Designing a minibinder against a halobacterial acetyltransferase

A leucine sits on a loop of our target, between a valine and an alanine, where a binder can reach both greasy side chains and free backbone groups. The target is a GNAT family acetyltransferase from Halobacteria, and the binder has 65 residues. Every structure and effect on binding here is a computed estimate, and none has been measured.

The target sequence: MVETSKSVSDERNNVELDLRPARYDDALAVRSLLDAAVLAVDGVEDRIRAGDVLVATADDRIVGVVVLDSRADLTRIVGIAVRRRRRASGIGTALVEAASQRGTLTAEFNERVRPFYESLGFKIEPADDPDRCRGVLGRT

The starting binder: DEDDVISYNPDSLEQLKKAIKKIQKELDASKGNKKKYKYTKKKLIRYLKAFLKDYIRKKLKKLKQ

Here is the predicted structure of the unmutated complex.
């Protein structure tokens, strides 16, 4: 049986990790997590209504969020914020993998987080700022 | 209380500067709401710290070249 929502176990927590679109009543938790990550994301409620916010939950608590800008043929990662409870990298990986089901992903990021995107198979291109990279993941 | 939260696409210095200006305006507008003011002040401090950390890192990197 294949479920419509994705579950990923965090091997360090022994806690079930569940992936789903954010709902309207998640808005405060989503904004709080983005603010804690120092991510200036506008229009969180509108993005939730558009289905462009995915959350990762553990024990029914939001522990990660990815905000997208979905288009017909491209989806841009606007922001990823993850709680670093035990091994935060597993939560980020799960969020990006869920987002990739929308199609080709793009992201712009600081070069110091480049290994995260490379580990997920993004093709990396230089951006105009030497401290920044552009990544593309698609076509599976 | 202070959770470690990380971003896998942190904002650039330019994006942080724009956000700080906007948060400052939000702080000024929240003076009639003690809870919103307290939250917005914490947010502003967090953004200022992130900006300074990244700014200093860039300056030090240039000096080591």
């Amino acid at each position: 049986m294949v479920e419509t929502s994705k579950s990923v176990s965090d091997e360090r927590n022994n806690v079930e990790l569940d992936l789903r679109p954010a709902r309207y009543d998640d808005a405060l938790a989503v904004r709080s997590l983005l603010d804690a990550a120092v991510l200036a994301v506008d229009g969180v409620e509108d993005r939730i209504r558009a289905g462009d916010v995915l959350v990762a939950t553990a024990d029914d608590r939001i522990v990660g969020v990815v905000v997208l800008d979905s288009r017909a043929d491209l989806t841009r990662i606007v922001g990823i914020a993850v709680r670093r409870r035990r091994r935060a990298s597993g939560i980020g990986t799960a969020l990006v993998e869920a987002a990739s089901q929308r199609g080709t992903l793009t992201a712009e990021f600081n070069e110091r987080v480049r290994p995260f995107y490379e580990s997920l198979g993004f093709k990396i291109e230089p951006a105009d700022d030497p401290d920044r990279c552009r990544g593309v993941l698609g076509r599976t | 209380d202070e959770d470690d939260v990380i971003s896998y696409n942190p904002d650039s210095l330019e994006q942080l500067k724009k956000a700080i200006k906007k948060i400052q305006k939000e702080l000024d507008a929240s003076k009639g709401n003690k809870k919103k003011y307290k939250y917005t002040k914490k947010k502003l401090i967090r953004y200022l710290k992130a900006f300074l950390k990244d700014y200093i890192r860039k300056k030090l990197k240039k000096l080591k070249q």

That leucine is the target's L39. Binder residues 4 to 12 run past it, pairing backbone to backbone with the target's I80, V82 and R84. The binder's second helix lies across the target's D35 and V38 and extends toward R112, D129 and D131. Each design below mutates the baseline, meaning the best binder so far.

The first design, K58Y, leaves predicted binding unchanged. On the binder's second helix, the lysine forms salt bridges with the target's D129 and D131, while the tyrosine rests against P130 and D131. The new packing may offset the lost charge pairs, or they may be worth little. The starting binder remains the baseline.

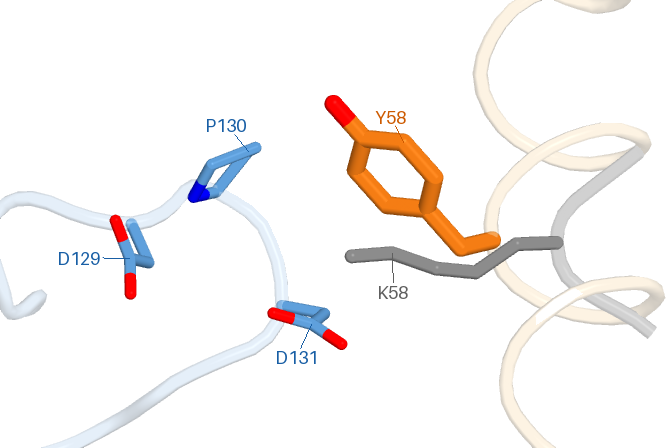
K58Y near the target's D129, P130 and D131, with the old side chain in gray, the new one in orange and target residues in blue. The close-ups each come from a single predicted structure, whose polar contacts are dashed; the description keeps to bonds found in a majority of the models.

D11Q with A50R is computed to be favorable. The longer, neutral glutamine keeps the aspartate's contact with the target's L39 and hydrogen bond to the A40 backbone, and it also packs against A40, as binder Y47 now does. R50 touches the target's V38 as the alanine did, but brings a positive charge near R112. Closer packing around A40 is a plausible explanation, though neither mutation is tested alone. Both enter the new baseline.

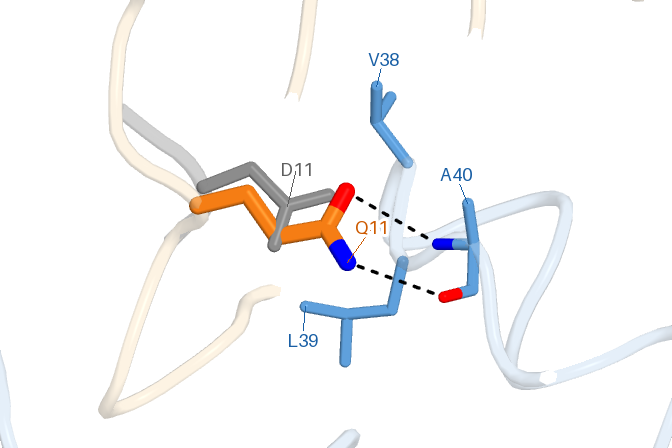
D11Q beside the target's V38, L39 and A40.

Y8F makes no real difference to the score. Phenylalanine nestles among the target's I80, V82, G92 and F116 just as tyrosine does, and its backbone still bonds to I80 and Y117. The hydroxyl appears dispensable, but the baseline keeps Y8.

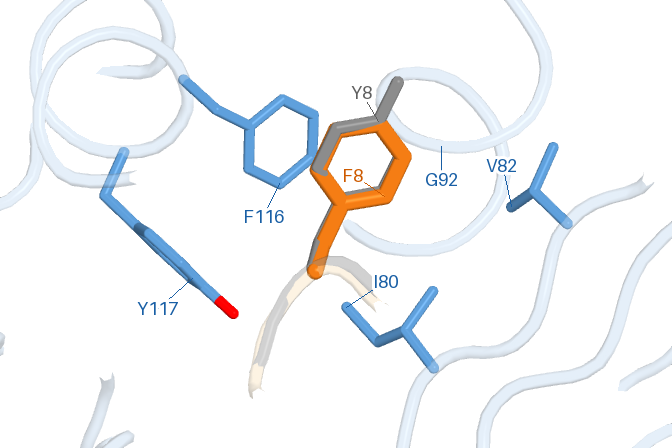
Y8F among the target's I80, V82, G92, F116 and Y117.

With P10L and K58N together, predicted affinity holds steady. Leucine retains the proline's contact with the target's V113 and reaches N110, while binder Y8 loses touch with G92. Asparagine exchanges the salt bridge to the target's D129 for a hydrogen bond to D131. Neither mutation is kept.

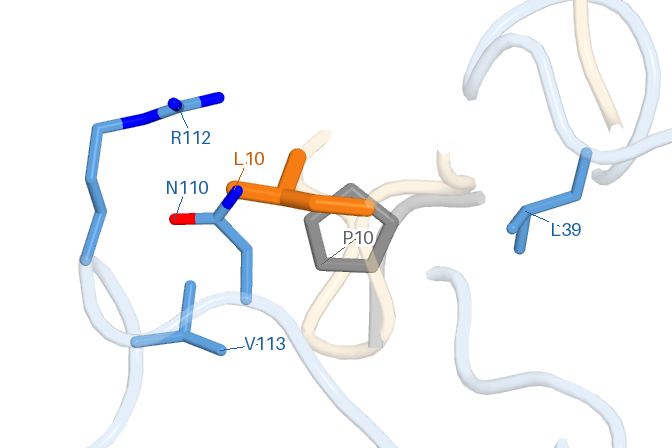
P10L near the target's N110, R112 and V113.

The calculation disfavors V5L with A19E. On the binder's strand, leucine covers the target's L33, A36 and A37 as valine does, and adds R83. On the first helix, glutamate presses against the target's A40, which alanine only grazes. Meanwhile, binder Y47 loses its packing on A40 and its hydrogen bond to the L39 backbone. The glutamate may be crowding it out, but the two mutations cannot be separated, and both are dropped.

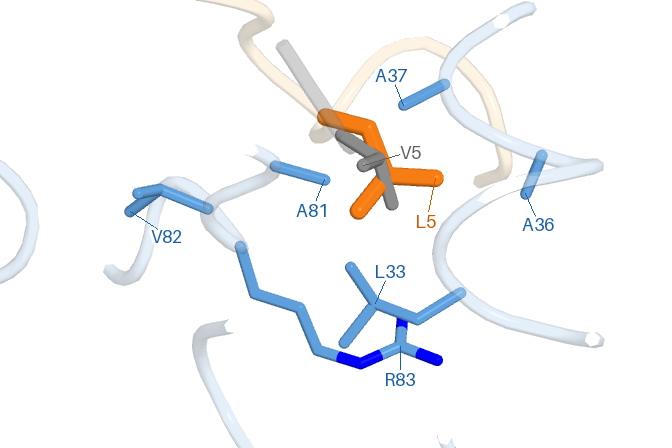
V5L against the target's L33, A36, A37 and R83.

Predicted binding is about the same with P10E. The glutamate gives up the proline's contact with the target's V113, touching N110 and forming a salt bridge with R112 instead. Its backbone still bonds to R132. An attractive charge pair brings no net gain here, so P10 stays.

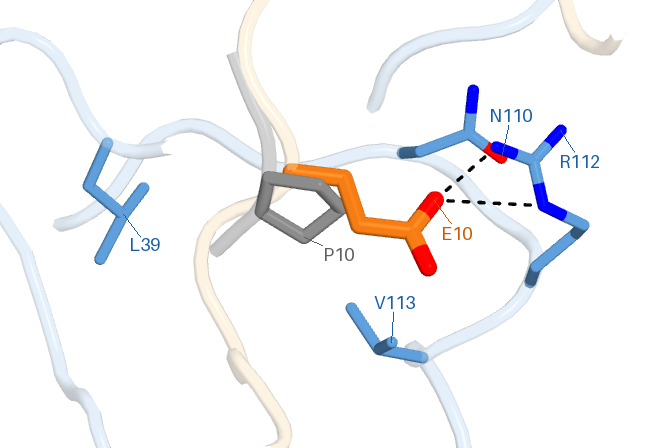
P10E near the target's N110, R112 and V113.

Y47R sharply decreases predicted affinity. The tyrosine, on the second helix, lies over the target's V38 and A40 and hydrogen bonds to the backbone of L39 and A40. Arginine keeps V38 but turns to D35, making a salt bridge and a hydrogen bond to its backbone. Binder Q11 also loses its bond to A40. The tyrosine seems to secure this loop in a way that a flexible, charged side chain cannot, and it stays in the baseline.

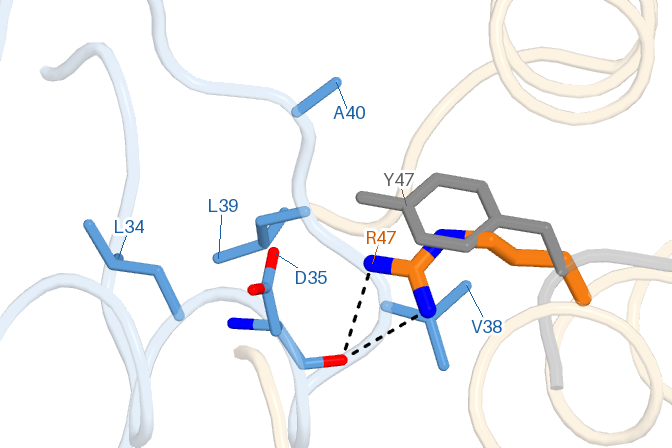
Y47R beside the target's D35, V38, L39 and A40.

R50Q with D54E is neutral by the score. Glutamine still touches the target's V38 and removes a positive charge from beside R112, while glutamate preserves the aspartate's salt bridge to R112. Relieving that repulsion has no visible payoff in this pair, which also suggests that arginine is not essential at position 50. The baseline stands.

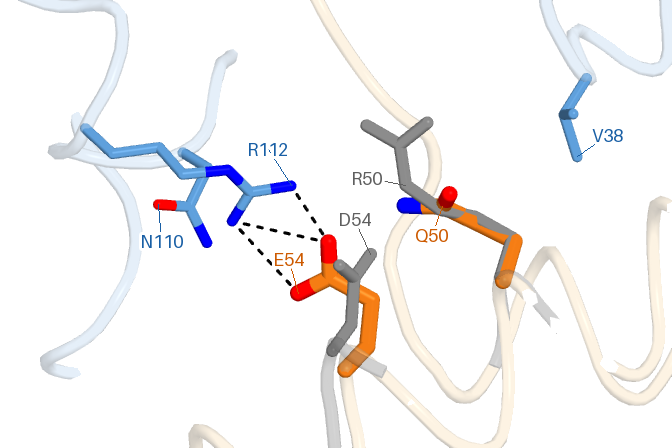
R50Q and D54E near the target's V38, N110 and R112.

The pair E2R and S12L is computed to be unfavorable. Near the binder's tip, R2 only brushes the target's A36 and R83, and L12 lies against R132 as the serine does. Binder Q11 loses its packing on the target's A40, which may matter, but the contacts do not clearly explain the decline. Both mutations are discarded.

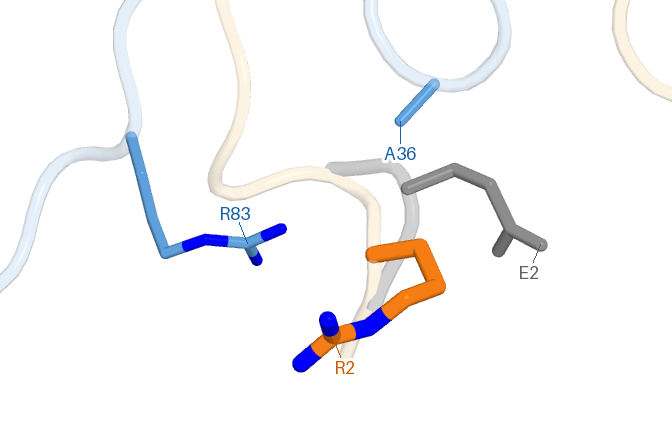
E2R near the target's A36 and R83.

Trimming the strand with I6A has no appreciable effect on predicted binding. Alanine keeps both the backbone pairing with the target's V82 and the contact with R84. This position probably contributes mainly through its backbone, and I6 is retained.

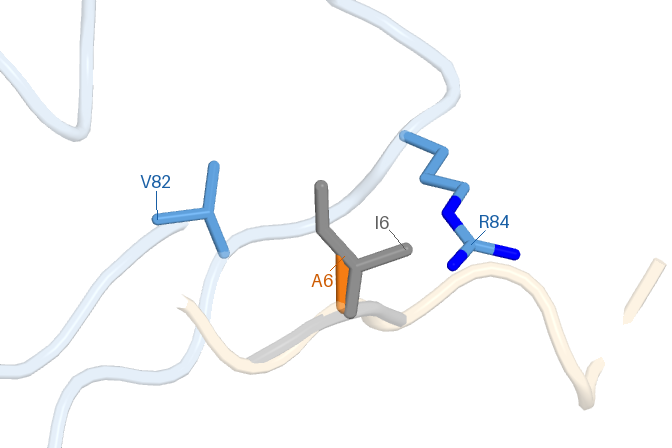
I6A alongside the target's V82 and R84.

I6Y with R46Y also scores level with the baseline. Y6 makes the same contacts as isoleucine with the target's V82 and R84. On the second helix, Y46 still touches the target's A36 but loses the arginine's contact with V38 and hydrogen bond to the D35 backbone. Both positions appear to accept a ring without profiting from it, and neither change is adopted.

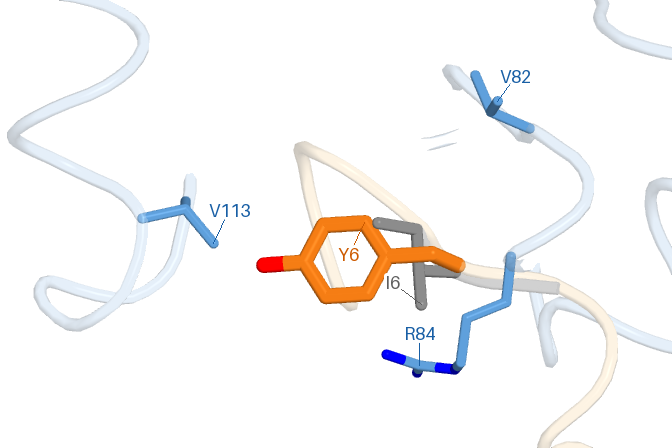
I6Y near the target's V82, R84 and V113.

For Y8I with D54E, predicted affinity barely moves. Isoleucine holds the backbone bonds and packs against the target's I80, V82 and F116, exchanging G92 for Y117. E54 again pairs with the target's R112, and binder P10 slips off V113. The pocket around position 8 seems to accept a branched hydrophobic side chain as well as an aromatic one. The baseline is unchanged.

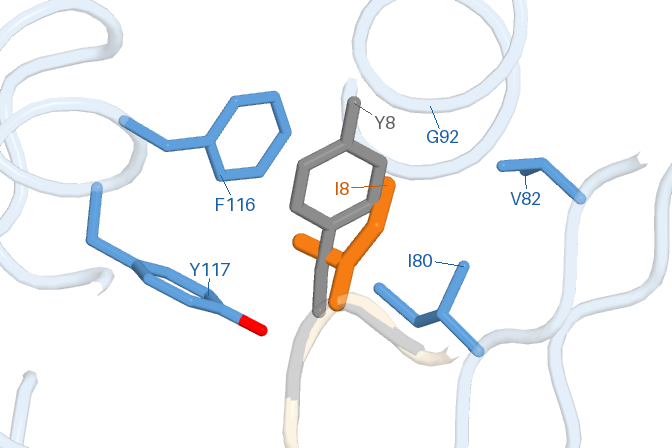
Y8I among the target's I80, V82, F116 and Y117.

The calculation is indifferent to R46I. Isoleucine only skims the target's D35, A36 and V38, where arginine packs and makes a hydrogen bond. Binder Y8 and N9 pick up contacts with the target's Y117 and F109, which could compensate, or the arginine may simply add little. R46 stays.

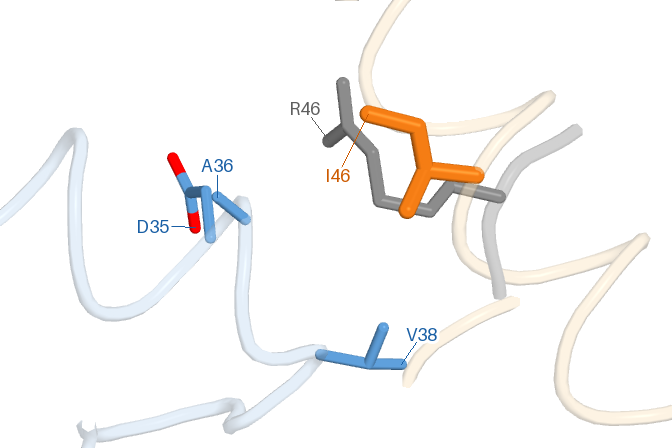
R46I facing the target's D35, A36 and V38.

Y39M leaves predicted binding essentially where it is. The binder's Y39, on the second helix, hydrogen bonds to the target's D35, whereas methionine finds no lasting partner. That bond appears expendable, perhaps because water can replace it. The mutation is not carried forward.

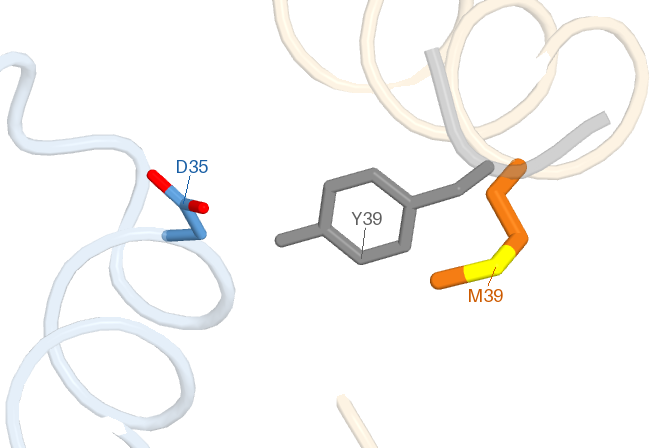
Y39M near the target's D35.

K58N on its own is neither favored nor disfavored. As before, a hydrogen bond to the target's D131 replaces the salt bridge to D129. Since tyrosine is tolerated here too, a positive charge seems optional, though the baseline keeps its lysine.

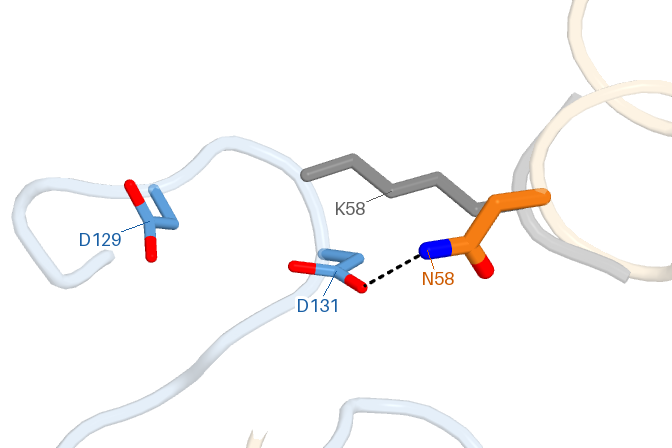
K58N near the target's D129 and D131.

With D54Y, predicted affinity is again little changed. The salt bridge to the target's R112 disappears and the tyrosine makes no stable contact, while binder R50 gains a hydrogen bond to the target's A37 backbone. Either that bond makes up the difference or the charge pair is weak to begin with. D54 remains.

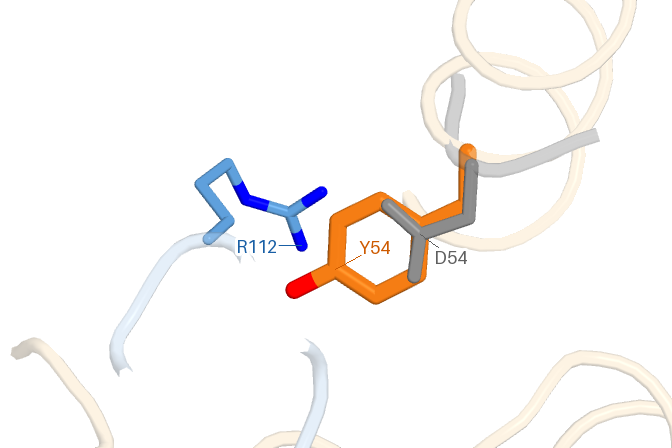
D54Y near the target's R112.

R46F ties with the baseline in the calculation. Phenylalanine touches only the target's A36, giving up V38 and the bond to the D35 backbone. With tyrosine and isoleucine behaving similarly, position 46 looks permissive, and the arginine is left in place.

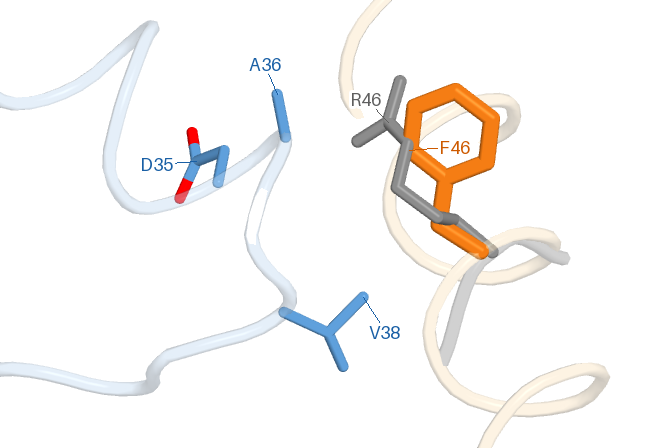
R46F facing the target's D35, A36 and V38.

Predicted binding is reduced by Q11K with Y47I. Lysine stays against the target's L39 but leaves A40, bonding to the V78 backbone instead. Isoleucine keeps only the target's V38 and cannot make the tyrosine's side-chain hydrogen bonds to the loop. Binder K43 also loses its salt bridge to D35. The blame cannot be divided, but as with Y47R, a looser hold on A40 accompanies the decline. Neither mutation is kept.

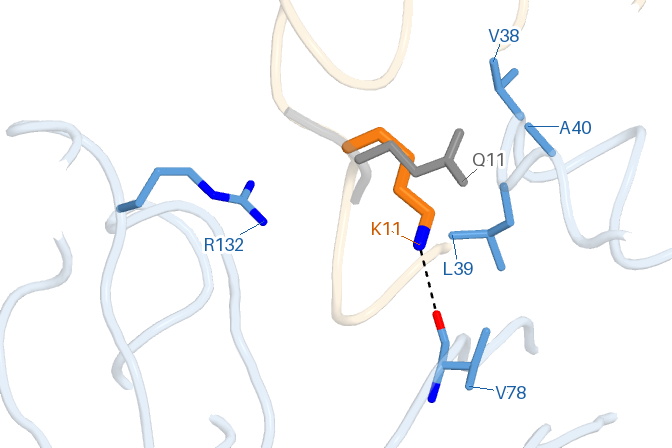
Q11K near the target's L39, A40 and V78.

S7A is superior by the score. Serine, on the binder's strand, touches the target's L39 and hydrogen bonds to the I80 backbone, while alanine keeps only the L39 contact. Elsewhere, binder D1 gains a salt bridge with the target's R83, and P10 packs against N110. A methyl group may suit the neighboring leucine better than a hydroxyl that has to shed water, and the strand may settle differently as a result. S7A joins the baseline.

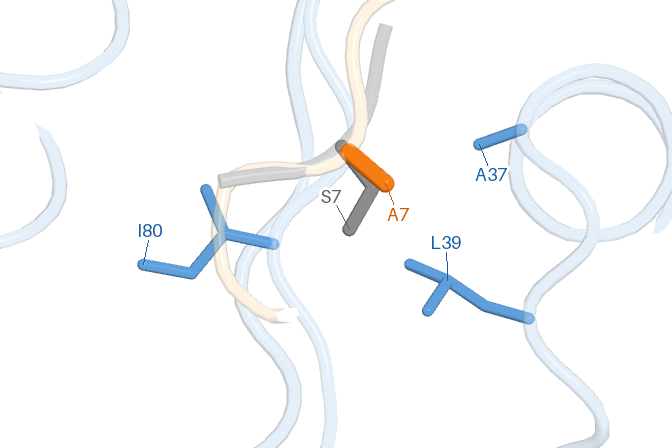
S7A beside the target's A37, L39 and I80.

The best design therefore carries S7A, D11Q and A50R. It is far superior to the starting binder by the score, and its interface is predicted with confidence.

Its sequence: DEDDVIAYNPQSLEQLKKAIKKIQKELDASKGNKKKYKYTKKKLIRYLKRFLKDYIRKKLKKLKQ

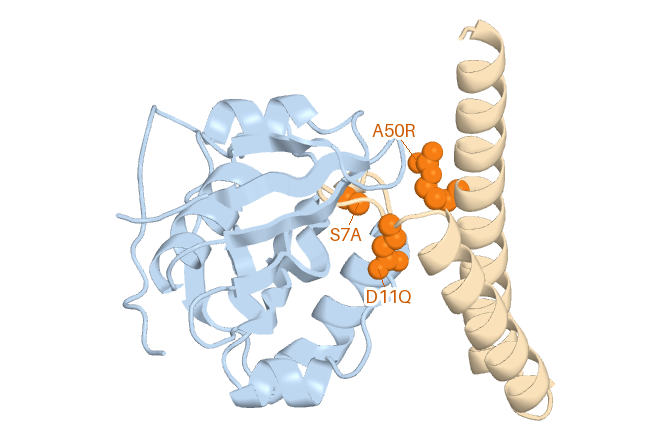
The final complex, with the target in pale blue, the binder in pale orange and side chains that differ from the start as orange spheres.

For this target, the predictions favor a close fit around the loop from V38 to A40. That means tyrosine at binder position 47 to pack on the loop and bond to its backbone, glutamine at 11 to reach L39 and A40, and a small nonpolar alanine at 7 against L39. The evidence for positions 7 and 47 comes from single mutations, while the case for Q11 rests on paired ones.

The modelled interface also keeps backbone pairing from binder positions 4, 6 and 8 to the target's R84, V82 and I80. Position 8 does equally well with the aromatic and branched hydrophobic residues tried, and valine serves at 5. Positions 6, 10, 39, 46, 50, 54 and 58 tolerate the substitutions made from their baselines, and rearranging charges near the target's R112 and D129 brings no predicted gain.

The calculations argue most strongly against arginine at 47, and also against the pairs V5L with A19E, E2R with S12L, and Q11K with Y47I. Each of these costs binder Q11 or Y47 a contact with the target's A40, so the predictions favor leaving that hold intact, even when a new salt bridge is on offer.